The target is an AbrB/MazE/SpoVT family DNA-binding domain-containing protein.

Target sequence: MTGEIIGMEDMMAIYEVTDRFEIDRETISVPLEKAGDGSVTANEDGSIEIVAPVSMPIRDWQPTLEDGIQGLGFSLGDDGEPWD

Starting minibinder sequence: SLQVAEDLDAIRRALELVDEGVGASYFRNIVENIEKIVEENPHLAAPEVLRREADLKRRIRKYRREGGPTNEQKAELVKDIQDLVDLLLKIHNQ

Here is the predicted structure of the unmutated complex.
């Protein structure tokens, strides 16, 4: 039994959060397999790896994702406007 | 080695989720997952693999600028990514 795979709705839920930090979507890498409680890490090249959790729906995880991004040193943008 | 086959299976499963709502960002992420597999497994980095990766990235960026791929363009991307996965499996099994 393999774990859940990231679909487009999952990617959009992730982008809803990362866009508020004005993070370029092209610098975000999302492993296709969801895992555990999820994680947010910075790679050596400045890109961000976001592992979606299998333990909860991504929309419930969005606050944790936000905290993780802030923990990497990013700040929410003043406008936080949707972009896409 | 077994990890490569499992990682490529995740790519195939992601391609099965492609529908009319999928945009360029989802395809970009799929290709980046392939690039990570190749980066972690240098024996897979044949010139033809690298050429196909670059072509896919260029096409996806173009489609994003145009407002997203058309359904025909999505079908072409799916086929070409499937072909790249087949090539990677062939190289891996040599």
């Amino acid at each position: 039994m393999t774990g859940e795979i990231i679909g487009m709705e999952d990617m959009m839920a992730i982008y809803e959060v990362t866009d508020r930090f004005e993070i370029d979507r092209e610098t975000i890498s999302v492993p296709l397999e969801k895992a555990g409680d999820g994680s947010v890490t910075a790679n050596e090249d400045g890109s961000i790896e976001i592992v979606a959790p299998v333990s909860m729906p991504i929309r419930d995880w969005q606050p944790t994702l936000e905290d993780g991004i802030q923990g990497l040193g990013f700040s929410l943008g003043d406008d936080g406007e949707p972009w896409d | 080695s077994l990890q490569v086959a499992e990682d490529l299976d995740a790519i195939r499963r992601a391609l099965e989720l492609v529908d009319e709502g999928v945009g360029a960002s989802y395809f970009r992420n799929i290709v980046e997952n392939i690039e990570k597999i190749v980066e972690e497994n240098p024996h897979l980095a044949a010139p033809e693999v690298l050429r196909r990766e670059a072509d896919l990235k260029r096409r996806i960026r173009k489609y994003r600028r145009e407002g997203g791929p058309t359904n025909e363009q999505k079908a072409e991307l799916v086929k070409d990514i499937q072909d790249l996965v087949d090539l990677l499996l062939k190289i891996h099994n040599q």

Every structure and binding outcome described here is a computed prediction, not a measurement.

Round 1 tries Ser25Met, and the variant is predicted to associate with the target far less readily than the starting design, our first baseline. Ser25, in the binder's second helix, rests against target Tyr15. With methionine there, the binder has no reliable placement, so there are no new contacts to explain the loss. Serine stays.

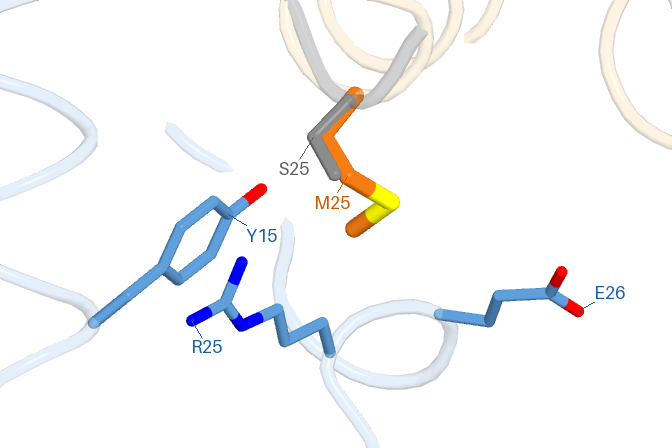
Ser25Met overlaid on the earlier pose near target Tyr15, Arg25 and Glu26, with the old side chain gray, the new one orange and target residues blue. These views use one predicted model apiece and draw its polar contacts as dashes; the description keeps to bonds found in a majority of the models.

Round 2 makes Val22Thr, giving a much stronger predicted binder than the baseline. This loop position only grazes target Met8, whether it holds valine or the similarly shaped but more polar threonine. Elsewhere, binder Ile11 gains packing against target Leu32, which may reflect a subtle reseating, though the local contacts do not explain so large a gain. Thr22 joins the baseline.

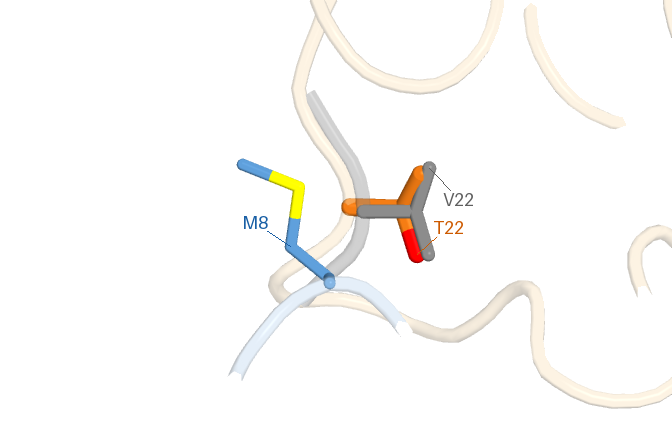
Val22Thr beside target Met8.

Applied together in round 3, Thr22Asp and Arg64His are predicted to disfavor binding heavily. Asp22 still only grazes target Met8, while His64, in the third helix, gives up arginine's salt bridge to target Glu26. Binder Leu17 picks up target Gly7. Both edits make the binder more negative against an acidic target, a plausible cost, but their effects cannot be separated. Neither is kept.

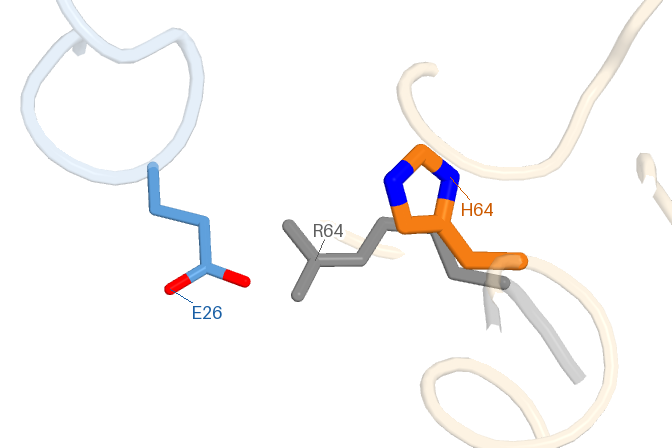
Arg64His beside target Glu26.

The call for Glu32Leu, in round 4, is that predicted binding is down. Glu32, in the second helix, brushes target Glu26, Ile28 and Ser29, whereas leucine brushes only Ile28. In this setting, the hydrophobic side chain seems to find too little to rest on. The baseline is unchanged.

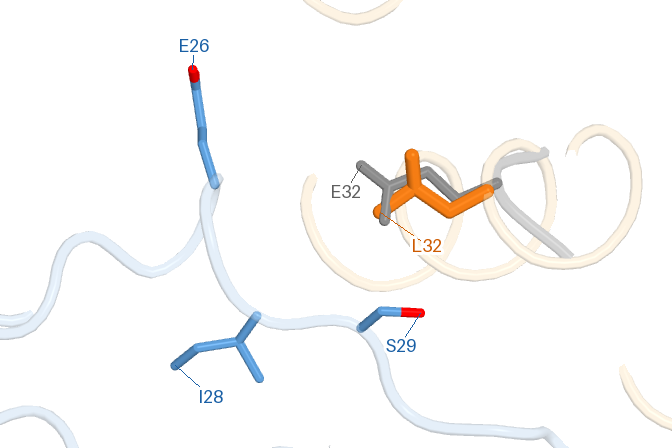
Glu32Leu near target Glu26, Ile28 and Ser29.

When it comes to Asn33Val with Lys36Asn, in round 5, modelled binding gets much worse. Binder Asn33 hydrogen-bonds to the backbone of target Val30 and Leu32, and Lys36, a helical turn away, forms a salt bridge with target Glu49. Valine lacks the amide and asparagine lacks the charge, so either edit could be why the variant cannot be placed with confidence. Both are dropped.

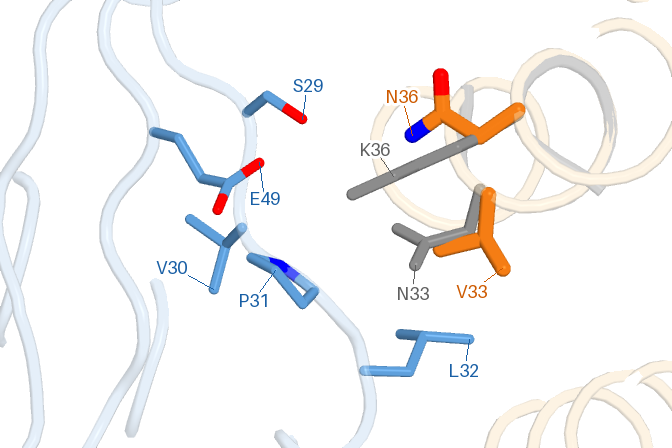
Asn33Val and Lys36Asn overlaid on the earlier pose, with target Ser29 to Leu32 and Glu49.

Round 6 brings Ile11Met, and this variant is expected to associate far less readily than the baseline. Ile11, in the first helix, lies against target Leu32, and with methionine no dependable complex emerges. Both residues are hydrophobic, which suggests that isoleucine's compact, branched shape matters. Ile11 remains.

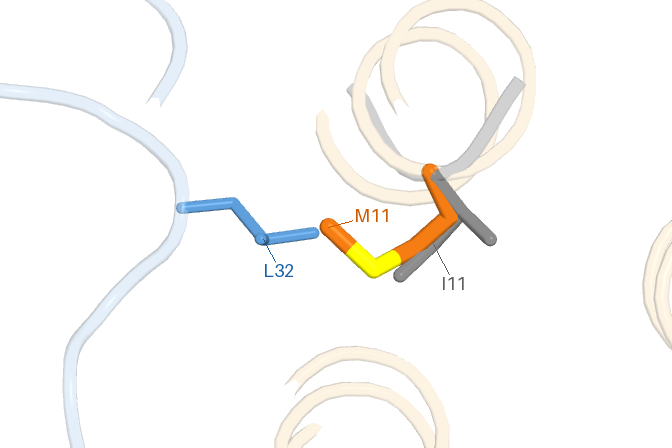
Ile11Met overlaid on the earlier pose beside target Leu32.

As a variant of the baseline, Arg28Asn in round 7 is a far weaker predicted binder. From the second helix, Arg28 lies along target Glu26 and hydrogen-bonds to target Tyr15 and the backbone of target Arg25 and Ile28. Asparagine keeps only a faint touch on Glu26, probably because it is too short to span the gap. The edit is set aside.

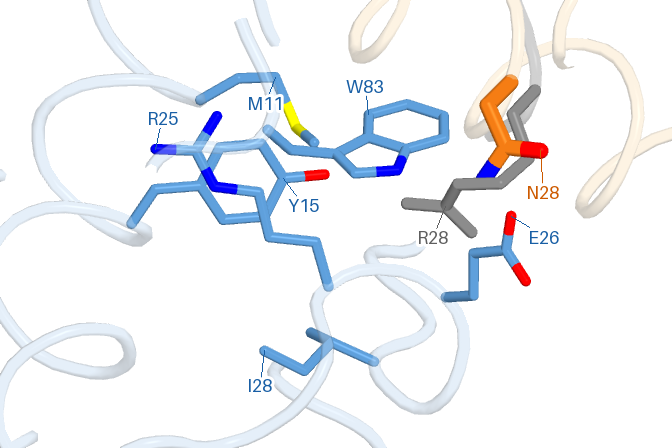
Arg28Asn among target Tyr15, Arg25, Glu26 and Ile28.

Round 8 applies Arg28Lys and Asn33Tyr, which together sharply disfavor computed binding. The resulting arrangement is too uncertain to read. Lysine keeps the charge but lacks arginine's broad hydrogen-bonding head, and tyrosine puts a large ring where a small amide meets the backbone of target Val30 and Leu32. Either could be responsible, and neither carries forward.

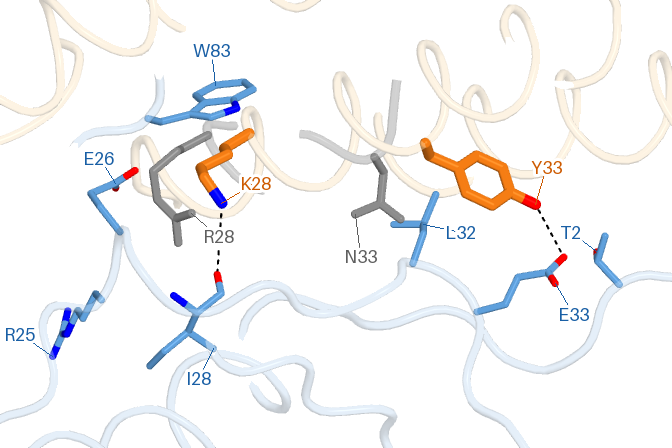
Arg28Lys and Asn33Tyr near target Arg25, Glu26, Ile28, Leu32 and Glu33.

For Asn29Tyr, in round 9, the prediction is that binding is down. Asn29, in the second helix, contacts target Met11 and Val30 and hydrogen-bonds to the Val30 backbone. Tyrosine retains these interactions and also reaches target Ile6 and Leu32. However, binder Ser25 leaves target Tyr15, and binder Arg28 loses its hydrogen bonds to target Tyr15 and Arg25. The ring appears to gain contacts at its neighbors' expense, and Asn29 stays.

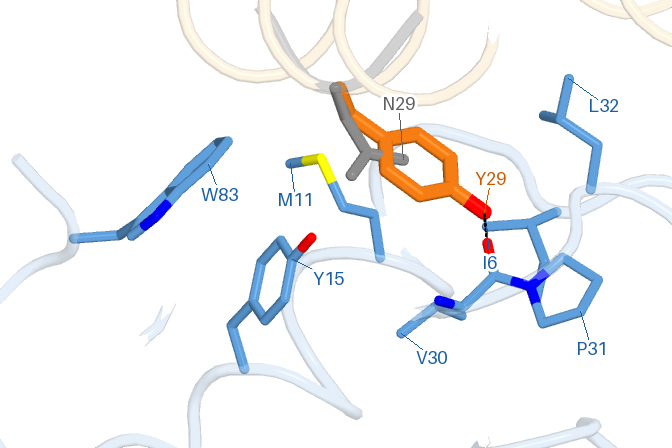
Asn29Tyr near target Ile6, Met11, Val30 and Leu32, with the old binder overlaid on the new pose.

With Leu17Trp, in round 10, predicted binding gets much worse. Leu17, in the first helix, sits on target Ile5, while tryptophan meets target Gly7 instead. Binder Thr22 gains packing on target Met8, and binder Arg64 a salt bridge to target Asp24. But binder Ala10 and Tyr26 lose their packing on target Glu33 and Ile6, respectively, and binder Arg28 loses its bond to target Tyr15. The bulky indole probably shifts the whole binder, and it is not kept.

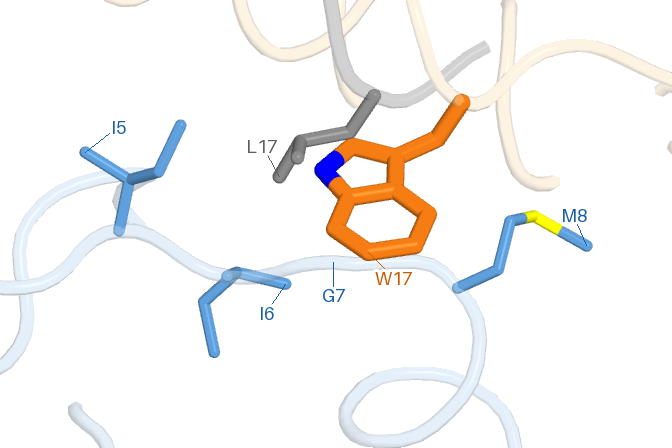
Leu17Trp along target Ile5 to Met8.

The Ala14Val variant of round 11 is predicted to associate much less readily than the baseline. Ala14, in the first helix, fits against target Leu32. Valine adds target Ile5, and binder Thr22 settles on target Met8. Yet binder Ala10 parts from target Glu33, and binder Tyr26 loses both its hydrogen bond and its packing with target Ile6. Even a little extra bulk seems to wedge the surfaces apart. Alanine is retained.

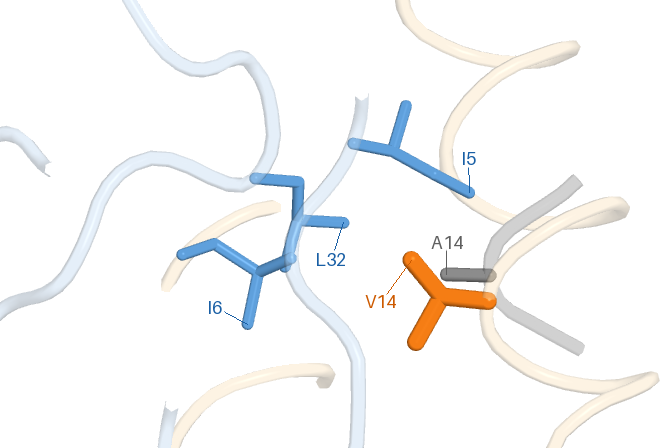
Ala14Val with target Ile5, Ile6 and Leu32.

Round 12 makes Lys36His, which is modelled as about as effective a binder as the baseline. The salt bridge to target Glu49 disappears and histidine finds no lasting partner, while binder Asn33 gains contact with target Pro31. The bridge may therefore contribute little, as is common for exposed charge pairs. The baseline keeps Lys36.

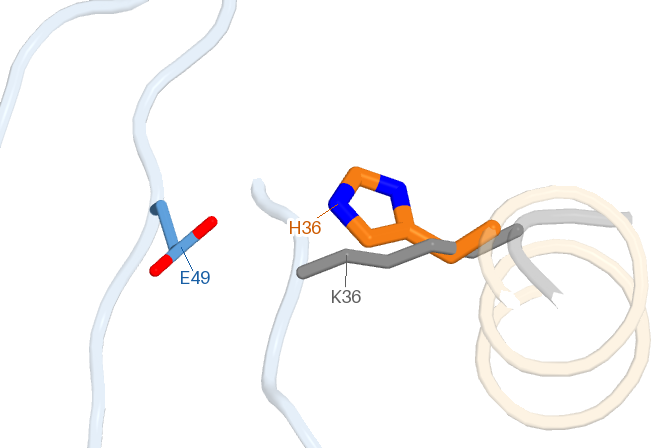
Lys36His beside target Glu49.

Applied to the baseline in round 13, Ala14Ile strongly disfavors predicted binding. Isoleucine touches target Ile6 as well as Leu32, and binder Arg64 gains a salt bridge with target Asp24. Binder Ala10 and Tyr26, however, lose the same contacts as with valine, which strengthens the inference that position 14 has no room for a branched side chain. Ala14 stays.

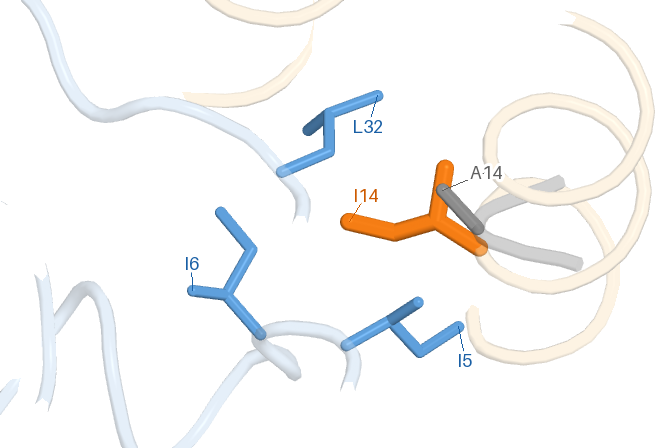
Ala14Ile with target Ile5, Ile6 and Leu32.

The call for Asn33Phe, in round 14, is that computed binding is sharply down. No trustworthy placement is found, and a phenyl ring cannot reproduce asparagine's hydrogen bonds to the backbone of target Val30 and Leu32. Because this edit comes alone, it suggests that losing Asn33 could also account for rounds 5 and 8. It is discarded.

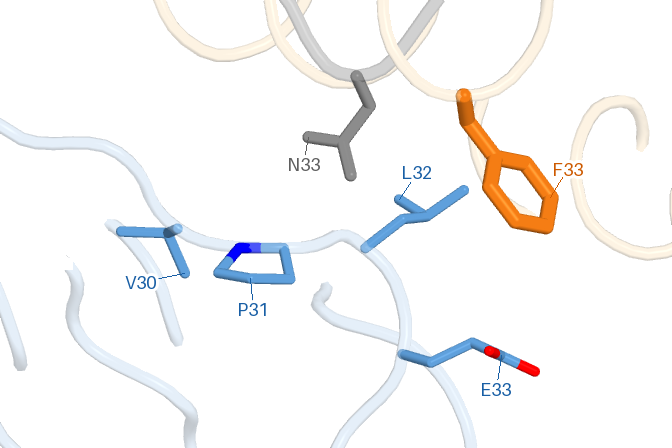
Asn33Phe along target Val30 to Glu33.

Now, when Ser25Met and Glu32Leu come together in round 15, predicted binding gets better. Met25 keeps serine's contact with target Tyr15 and extends to target Arg25 and Glu26, while Leu32 packs against target Ser29, which glutamate only brushes. Binder Arg28 trades its hydrogen bonds with target Tyr15 and Arg25 for one to the Glu26 backbone, and binder Asn33 adds target Pro31.

Each edit loses when tried alone, although Ser25Met comes in round 1 without Thr22. The two may support a slightly different seating of the second helix, or methionine may depend on Thr22. Neither can take sole credit, and both enter the baseline.

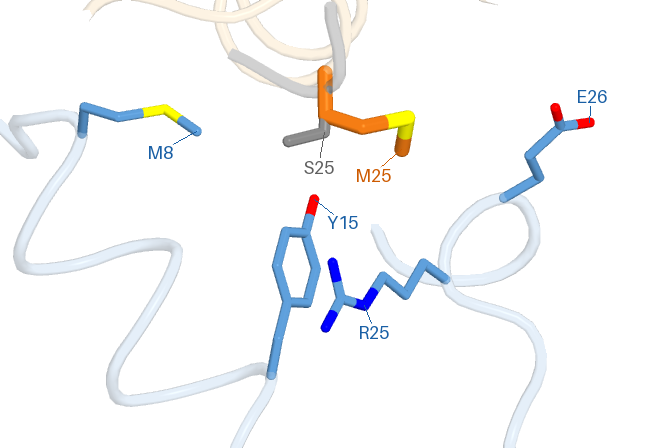
Ser25Met among target Met8, Tyr15, Arg25 and Glu26.

Round 16 tries Tyr26Gln, and the variant is expected to associate far less readily than the baseline. Tyr26, in the second helix, lies across target Ile6, Gly7, Met8 and Met11 and hydrogen-bonds to the Ile6 backbone. With glutamine, the binder's position becomes uncertain. Glutamine can also form hydrogen bonds, so the ring's surface and reach are probably what is missed. Tyr26 remains.

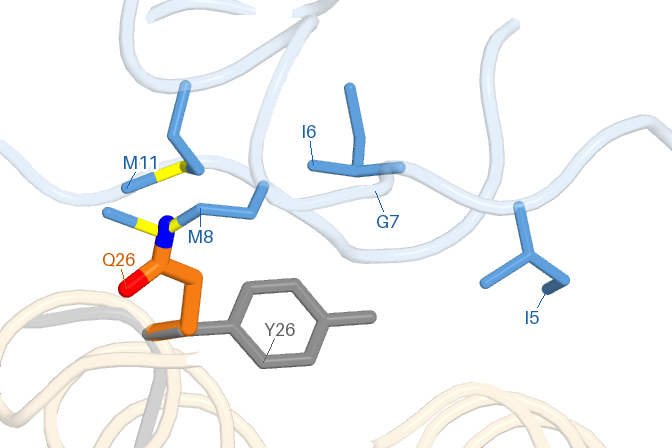
Tyr26Gln overlaid on the earlier pose, with target Ile5 to Met8 and Met11.

As a variant of the baseline, Arg28Phe in round 17 is a stronger predicted binder. Phenylalanine gives up the hydrogen bond to the backbone of target Glu26 but still packs against that residue. Binder Arg61 now meets Glu26 too, although binder Arg64 comes close to the like-charged target Arg25. Set beside Arg28Asn, this suggests that position 28 needs enough size to cover Glu26, with hydrogen bonding dispensable, at least alongside Met25 and Leu32. Phe28 is carried forward.

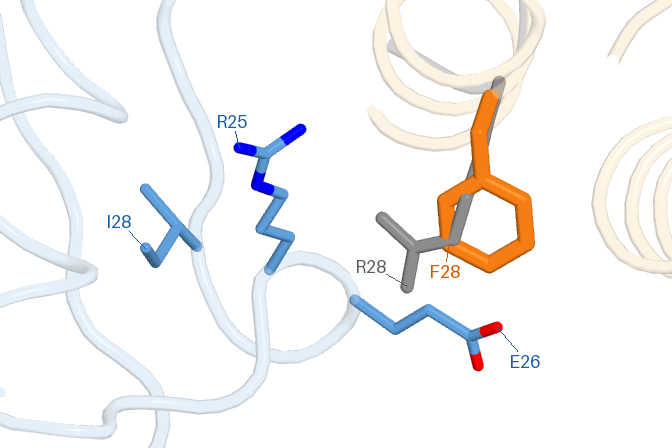
Arg28Phe near target Arg25, Glu26 and Ile28.

Applied in round 18, Glu6Tyr is predicted to be roughly binding-neutral. Glu6, in the first helix, hardly reaches target Glu33, whereas tyrosine rests on it and hydrogen-bonds to it. Binder Ala10 loses its own contact with Glu33, so one interaction may simply replace another. The baseline keeps Glu6.

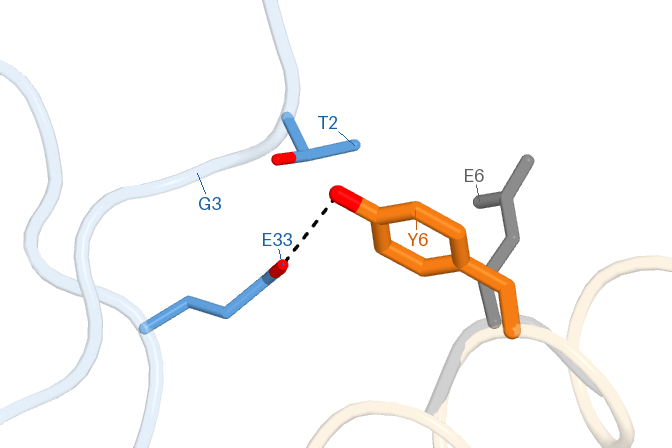
Glu6Tyr near target Thr2, Gly3 and Glu33.

For Ile30Arg, in round 19, modelled binding is steeply down. Ile30, in the second helix, only skims target Leu32, and the variant yields no reliable complex, so direct contacts explain little. Isoleucine may help hold the binder's own helices together, a job poorly suited to a long, charged side chain. The edit is dropped.

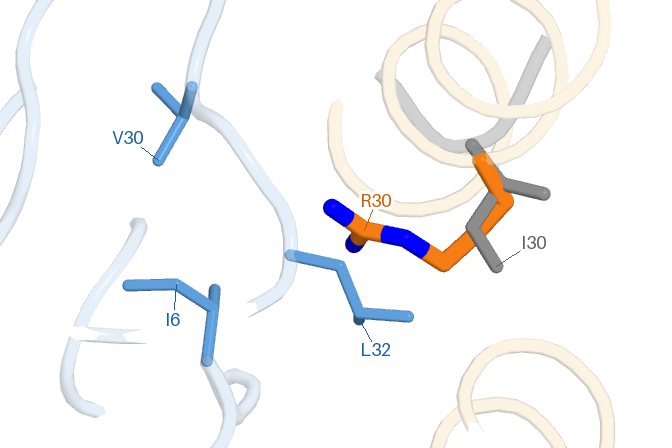
Ile30Arg near target Ile6, Val30 and Leu32.

The best design overall is the baseline from round 17. It carries Val22Thr, Ser25Met, Arg28Phe and Glu32Leu, has a confidently modelled interface, and is predicted to bind far better than the start.

Final sequence: SLQVAEDLDAIRRALELVDEGTGAMYFFNIVLNIEKIVEENPHLAAPEVLRREADLKRRIRKYRREGGPTNEQKAELVKDIQDLVDLLLKIHNQ

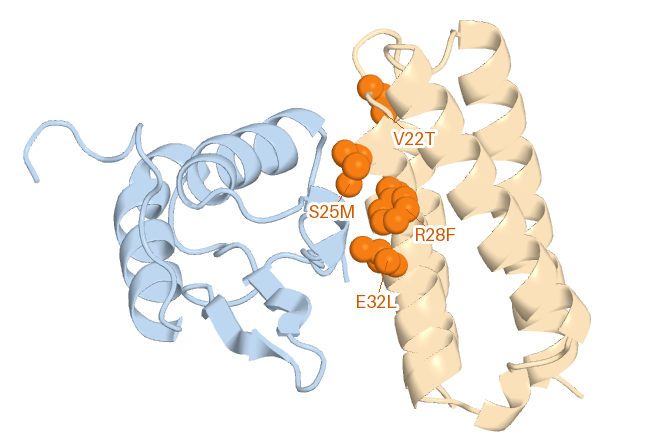
The whole final complex, with the target pale blue, the binder pale orange and the side chains that differ from the start as orange spheres.

Against this target, the predictions favor a binder whose second helix carries most of the interface. That means an aromatic Tyr26 across the target's Ile6 to Met11 stretch, and small amides at binder positions 29 and 33 to hydrogen-bond to the loop backbone at target Val30 and Leu32. Around these, they favor hydrophobic packing: Met25 and Leu32 as a pair, against target Tyr15 and Ser29, and then Phe28 against target Glu26. Threonine is preferred to valine at binder loop position 22, for reasons that remain unclear.

On the first helix, the predictions favor a close hydrophobic fit, with Ile11 and a small Ala14 against target Leu32, and Leu17 against target Ile5. On the third, Arg61 and Arg64 supply positive charge for salt bridges with target Glu26, while the bridge from binder Lys36 to target Glu49 looks optional.

The changes to avoid are added bulk at binder positions 14, 17 and 29, methionine at 11, a short polar residue at 28, arginine at 30, and loss of the Tyr26 ring or the Asn33 amide. A larger side chain often touches more of the target, but its predicted value depends on what the rest of the interface gives up to make room.